# Nanobody substitutions against a NUDIX family hydrolase

Target, a NUDIX family hydrolase from the Terrabacteria group: MVESSVVYLFRDDQVLMLLRNKKKKDVNQGKWIGVGGKKERNETIEACAIREVYEETGYCALDIQEMGMIDFVYPKFNLERIHVFLCKNFDGEKRECLEGELHWIDRSKVSSLNLWPGDHYFLPRIFMKDCPYFHYEMSYDERGSLIKVKELI

Starting nanobody, numbered sequentially along the chain: QVQLQESGGGLVQAGGSLRLSCTYSGQSDSYTLSGWFRQAPGKERETVATINTILGIIQYADAVKGRFTISRDNAKDTVYLEMNSLKPEDTAVYYCASGVITIFGEEFENWGQGTQVTVSS

Structure prediction before any mutation:
Amino acid sequence: MVESSVVYLFRDDQVLMLLRNKKKKDVNQGKWIGVGGKKERNETIEACAIREVYEETGYCALDIQEMGMIDFVYPKFNLERIHVFLCKNFDGEKRECLEGELHWIDRSKVSSLNLWPGDHYFLPRIFMKDCPYFHYEMSYDERGSLIKVKELI
Amino acid sequence: QVQLQESGGGLVQAGGSLRLSCTYSGQSDSYTLSGWFRQAPGKERETVATINTILGIIQYADAVKGRFTISRDNAKDTVYLEMNSLKPEDTAVYYCASGVITIFGEEFENWGQGTQVTVSS
Repeated sequence: MVESSVVYLFRDDQVLMLLRNKKKKDVNQGKWIGVGGKKERNETIEACAIREVYEETGYCALDIQEMGMIDFVYPKFNLERIHVFLCKNFDGEKRECLEGELHWIDRSKVSSLNLWPGDHYFLPRIFMKDCPYFHYEMSYDERGSLIKVKELI
Repeated sequence: QVQLQESGGGLVQAGGSLRLSCTYSGQSDSYTLSGWFRQAPGKERETVATINTILGIIQYADAVKGRFTISRDNAKDTVYLEMNSLKPEDTAVYYCASGVITIFGEEFENWGQGTQVTVSS
């Protein structure tokens, strides 16, 4: 099981979203995602989240909250557990990301972005008060169509 | 953890051929990405070839296309690099590596000790 973090920064009713558009060989090409990456061997998943925020955005996360997990099932990829974090407290200045374009998107418009289809199950909810911790398994076909969602809690 | 051991390096004349082998031990079935990299003296390590055994995707550096072939024998937990039409500029220490494919990209996590390939003019 590969473990990864994805972090959604939230401020002034806006979400920092990453348009993945700078690399040709990217399963996320043309999609909007949070910032994140794979956990390294000698770090906690929380440390991974903080590191990836800094590396991809230049922001220093001061506090993060794990909102849930997505077990990502995609044909011929390693099974991946993505820990979903919300970050409302951060300092520093945004810088350019090598993987795409960073944009602050109004919370109300996030669902109209070209997202992974499974993200609609959690992304609108994590910005609401008292969002319950979630754990989904999400299975896609080779074309990126969501074919199965299993709620594990 | 997976452990990697390269073999098959050596001295060969220009135009010659070598076959490198990389044997995996441990939980090699947890790593679906394999590759060969090389480092010449005074240069940074560079990608030579990669193979995604799940997707069947093979990629080569431009400098080796048409001359090198990467392949995998899953029954023997071994990845090969068949090097043909060798040139003096192919002289380097060759490393095999293994890794994972994530939604965020390909990540090479484990590296062998390296095997020397020397191509004489």

All structures and binding effects described here are computed predictions, not measurements.

Trial 1. The nanobody receives T32S, L55W, F104D and E109S. Thr32 hydrogen-bonds to target Asn78, Leu55 touches target Lys76, and Glu109 forms a salt bridge with target Lys38. Phe104, in CDR3, lies against target Ser4, Val6, Ile33, Gly36 and Gly37. The variant is predicted to lose affinity. No reliable pose emerges, and burying a carboxylate in the largely nonpolar Phe104 site is one plausible cause.

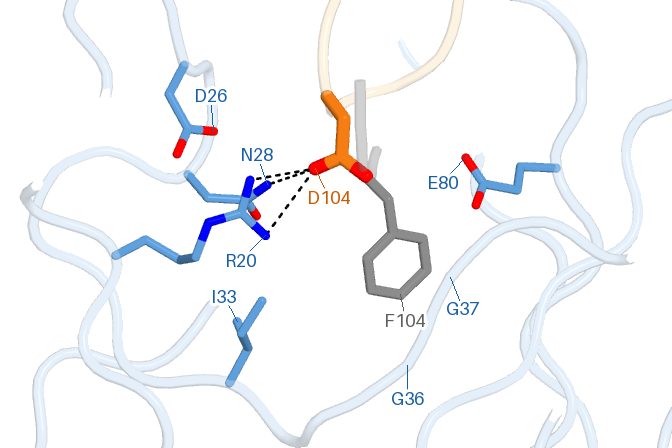
F104D near target Ile33, Gly36 and Gly37, with the old side chain gray, the new one orange and target residues blue. In every panel, a dashed line is a polar contact in that particular model; some don't hold up in repeat predictions, and the text doesn't count them.

Trial 2. Consider I54W in CDR2 and I103Y in CDR3. Ile54 touches target Lys76, while Ile103 contacts target Phe72, Glu80 and Trp116 and hydrogen-bonds through its backbone to target Asn28 and Glu80. The pair leaves predicted binding about the same and is not kept. Trp54 spreads over target Pro75 to Phe77 and Tyr103 hydrogen-bonds to target Asp119, but contacts lost elsewhere may offset these gains.

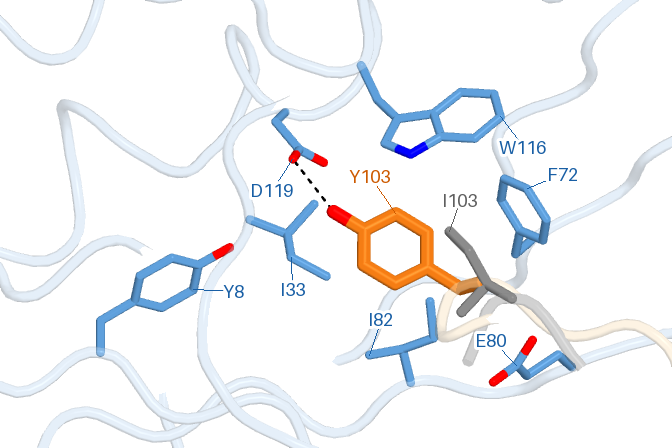
I103Y with target Phe72, Trp116 and Asp119.

Trial 3. T32Q in CDR1 and I103L alter the residues that meet target Asn78 and the target Phe72/Trp116 pocket, respectively. The computed result is a gain in affinity, and this variant becomes the current lead. Gln32 hydrogen-bonds to the backbone of target Lys76, while Leu103 retains the backbone bonds and aromatic neighbors. Glutamine's reach or leucine's shape could be responsible.

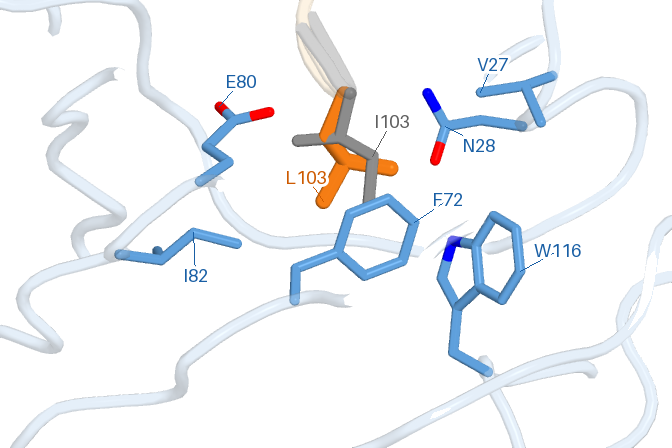
I103L with target Asn28, Phe72 and Trp116.

Trial 4. S30Y replaces a hydrogen-bond partner of target Asn78, and F104I replaces the ring that now also touches target Ile82. The variant is predicted to lose much of its affinity, and its placement is uncertain. Branched isoleucine may fit poorly where a flat ring covers the target's glycines, although Tyr30 could also interfere.

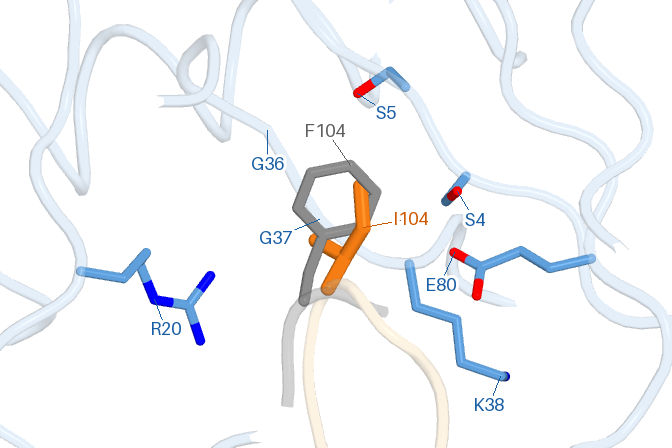
F104I with target Ser4, Gly36 and Gly37.

Trial 5. Consider F104M and E109Y, which remove that same ring and the salt bridge to target Lys38. Modelled binding worsens sharply, with no dependable complex. Methionine is hydrophobic but flexible and tyrosine is uncharged, so neither is likely to reproduce the original interaction.

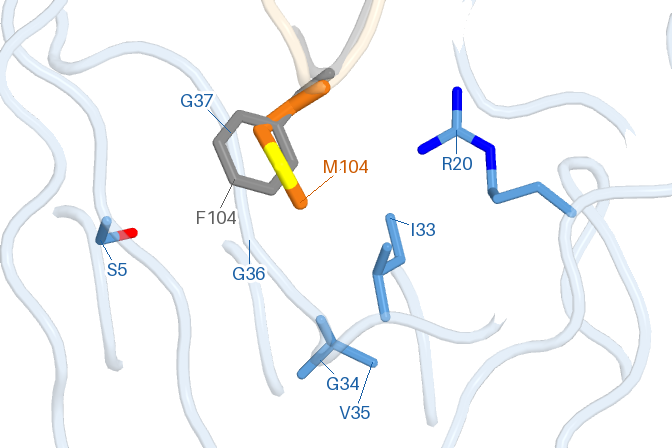
F104M with target Ile33, Gly36 and Gly37.

Trial 6. I57V, T102V, L103M and F104M are combined. Ile57 touches target Lys25 and Thr102 touches target Lys38, while Leu103 and Phe104 occupy their neighboring pockets. A loss in affinity is expected. Val57 and Met103 preserve their contacts, but Val102 leaves target Lys38 and Met104 no longer reaches target Val6 or Ile33. A less completely filled site at 104 may explain the decline.

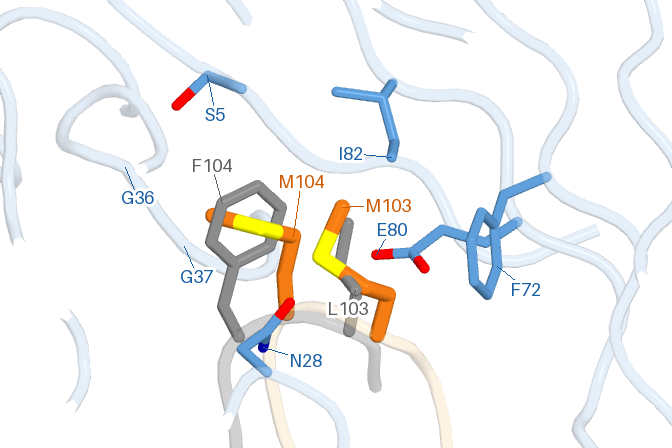
F104M and L103M with target Gly36, Gly37, Phe72 and Ile82.

Trial 7. I54V shortens a side chain resting on target Lys76 and Phe77, and E109R reverses the charge paired with target Lys38. The variant is predicted to bind far more weakly and cannot be placed with confidence. Repulsion between Arg109 and that lysine is the likelier cause.

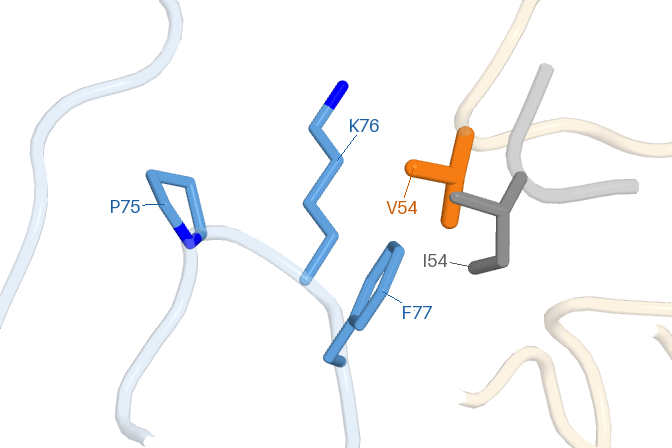
I54V with target Pro75, Lys76 and Phe77.

Trial 8. Consider I54L, I101T, L103F and F104L. Both isoleucines contact target Phe77, Leu103 meets target Phe72 and Trp116, and Phe104 covers the target's glycines. Predicted binding falls steeply, and no convincing pose is found. The loss of Phe104 is again suspect, though polar Thr101 may also be a poor partner for an aromatic ring.

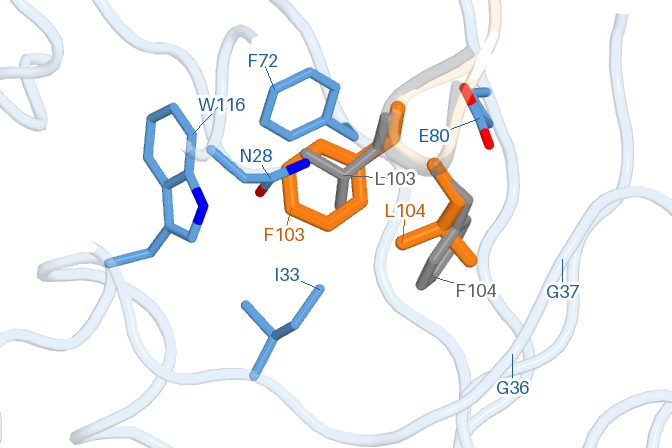
F104L and L103F with target Ile33, Gly36, Phe72 and Trp116.

Trial 9. Q32V, T102E, E109D and N110E are made together. Gln32 bonds to the target Lys76 backbone, Thr102 and Glu109 engage target Lys38, and Asn110 grazes target Arg41. The calculation indicates a large loss in affinity, without a trustworthy structure. Valine cannot make glutamine's hydrogen bond, aspartate has less reach than glutamate, and Glu102 may be repelled by target Glu80.

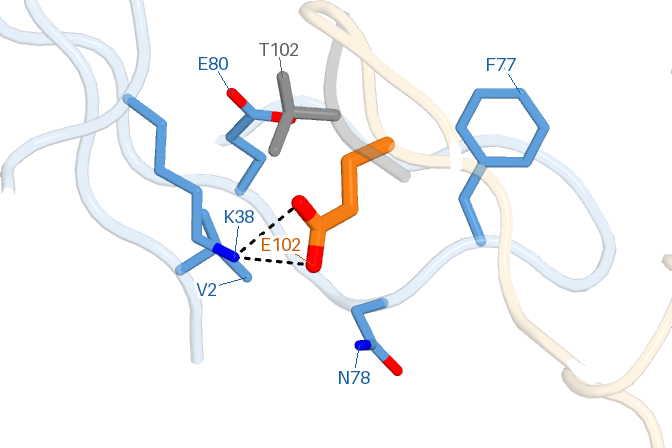
T102E with target Lys38, Asn78 and Glu80.

Trial 10. V100D changes a residue lying against target Lys38, and L103F enlarges the one beside target Phe72 and Trp116. The variant is predicted to match the current lead, which stays. Asp100 only brushes the target and forms no salt bridge. Phe103 adds contacts with target Ile33 and Ile82, suggesting that the pocket has room for a ring.

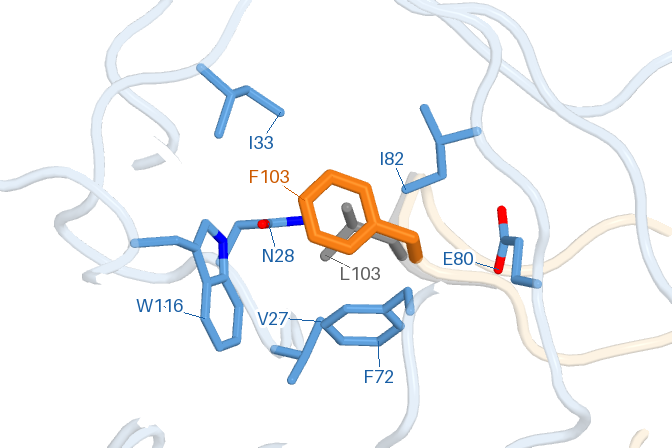
L103F with target Ile33, Phe72, Ile82 and Trp116.

Trial 11. Consider D29Y, I54V, I101V and E107K. Asp29 has no stable partner, Ile54 and Ile101 touch target Phe77, and Glu107 lies against target Lys38. Modelled binding improves, and the set is carried forward. Both valines still reach target Phe77, and Tyr29 skims target Asn78. Lys107 forms a salt bridge with target Glu40, a possible benefit despite the nearby positive charge of target Arg51. The tolerance of Val54 here points to E109R as the problem in trial 7.

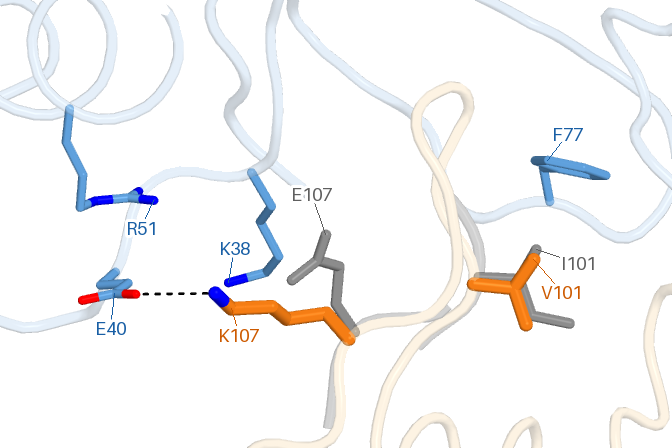
E107K and I101V with target Lys38, Glu40, Arg51 and Phe77.

Trial 12. L55F alters a CDR2 contact with target Phe77, and L103R introduces a charge beside target Phe72 and Trp116. The computed effect is a gain in affinity, making this the current lead. Phe55 rests on target Lys25 and Asp26, and Tyr29 now hydrogen-bonds to target Lys38. Arg103 keeps the backbone bonds and forms a salt bridge with target Asp119. Arginine plausibly suits this pocket because its long stem lines the hydrophobic wall while its tip reaches the acid.

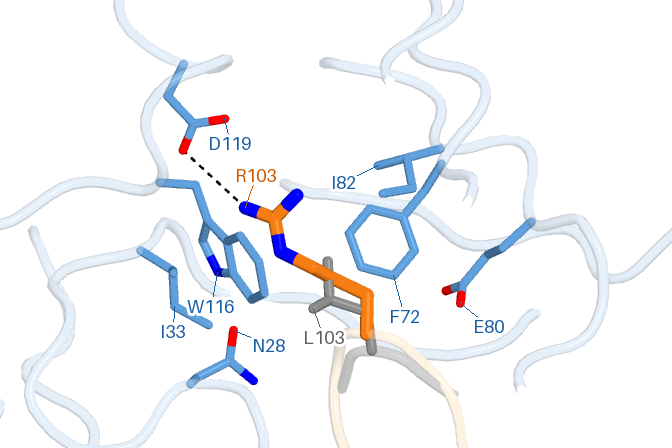
L103R with target Phe72, Trp116 and Asp119.

Trial 13. R103P and K107E replace the salt-bridge partners of target Asp119 and Glu40. The variant is predicted to lose affinity by a wide margin. Both bridges vanish, and Pro103 also loses target Trp116 and the backbone bond to target Glu80. Proline has no amide hydrogen to donate and may distort the loop, since Phe104 also gives up its backbone bond to target Arg20.

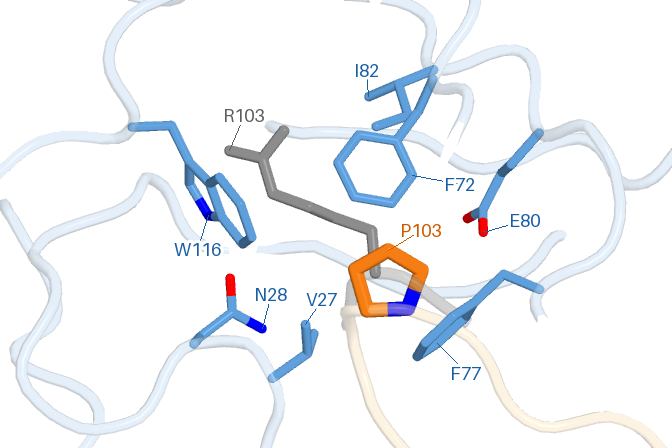
R103P with target Asn28, Phe72, Glu80 and Trp116.

Trial 14. Consider T102E and R103V, at the residues contacting target Lys38 and the pocket leading to target Asp119. Expected binding is much worse, and the binding mode is unresolved. Valine may be too short for the pocket, and Glu102, also present in trial 9, may again conflict with target Glu80.

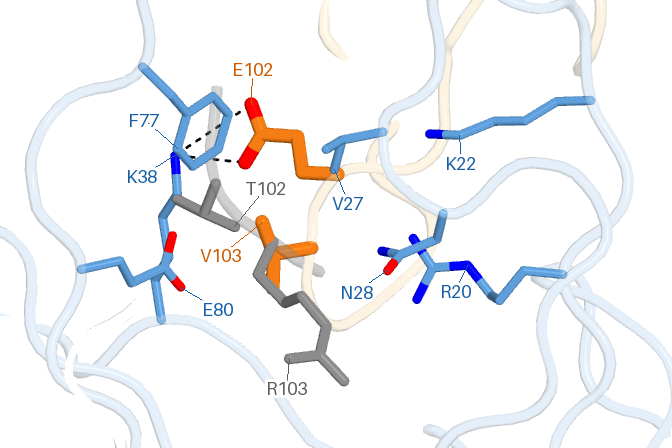
R103V and T102E with target Asn28, Lys38 and Glu80.

Trial 15. F55W enlarges the ring on target Lys25 and Asp26, and K107N removes the charge paired with target Glu40. The prediction shows no real difference, and neither substitution is kept. Trp55 additionally touches target Val27, while Asn107 retains only target Lys38. Either the effects cancel or the Glu40 bridge contributes little.

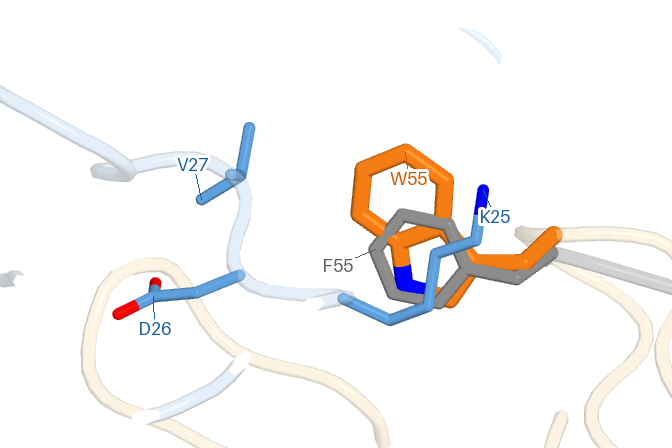
F55W with target Lys25, Asp26 and Val27.

Trial 16. T102G removes a side chain touching target Lys38, and G105S adds one at a glycine that grazes target Arg20. The variant is predicted to suffer a large drop in affinity. Gly102 makes only glancing contacts, Ser105 meets target Lys38, and both Tyr29 and Gln32 lose their previous hydrogen bonds. Relocating a glycine may reshape CDR3 and shift the whole nanobody.

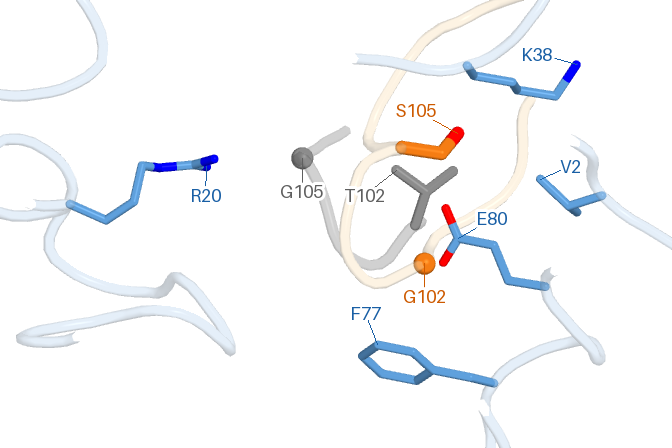
T102G and G105S with target Arg20, Lys38 and Glu80.

Trial 17. Consider Y29D and R103F. Tyr29 contacts target Val2, Lys38 and Asn78, and Arg103 pairs with target Asp119. Modelled binding is about unchanged, so the current lead stands. Asp29 makes no lasting contact, while Phe103 keeps the backbone bonds and adds packing against target Asn28 and Ile33. That packing may compensate for the missing salt bridge.

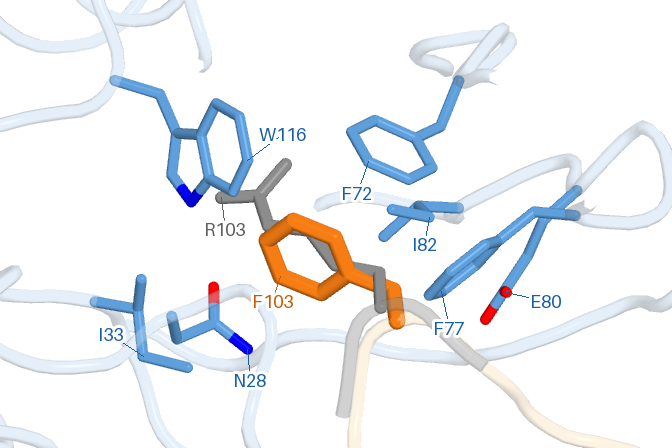
R103F with target Asn28, Ile33, Phe72 and Trp116.

The best design overall comes from trial 12 and carries D29Y, T32Q, I54V, L55F, I101V, I103R and E107K. It is predicted to bind far better than the starting nanobody, with moderate confidence in the modelled interface.

Final sequence: QVQLQESGGGLVQAGGSLRLSCTYSGQSYSYQLSGWFRQAPGKERETVATINTVFGIIQYADAVKGRFTISRDNAKDTVYLEMNSLKPEDTAVYYCASGVVTRFGEKFENWGQGTQVTVSS

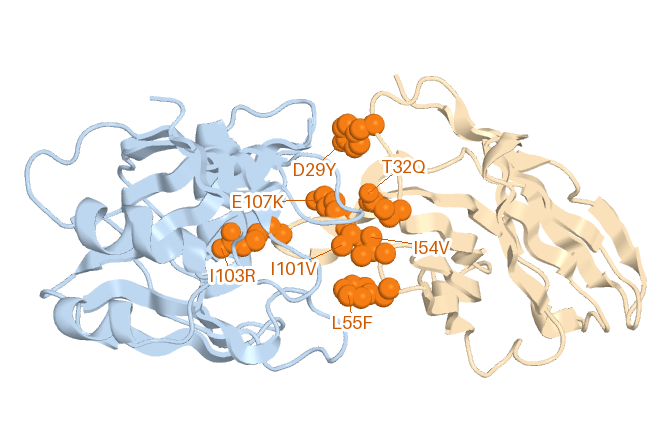
The final complex, with the target pale blue, the nanobody pale orange and side chains that differ from the start as orange spheres.

The predictions favor an interface carried by CDR3. Nanobody position 104 appears to need phenylalanine's flat ring over target Val6, Ile33, Gly36 and Gly37. Position 103 favors a sizeable side chain against target Phe72 and Trp116, with backbone bonds to target Asn28 and Glu80. Arginine there also reaches target Asp119, but leucine and aromatic residues are accommodated. Glu109 is best kept opposite target Lys38, as are Thr102 and Gly105 within the loop.

Around this core, the models favor nanobody Gln32 for the target Lys76 backbone, hydrophobic residues at 54 and 101 for target Phe77, and an aromatic residue at 55 for target Lys25 and Asp26. Tyr29 and Lys107 add contacts but appear replaceable. The predictions argue against nonaromatic residues at 104, proline or valine at 103, glutamate or glycine at 102, and replacing Glu109, especially with a positive charge. Because every trial combines substitutions, these individual preferences remain inferences.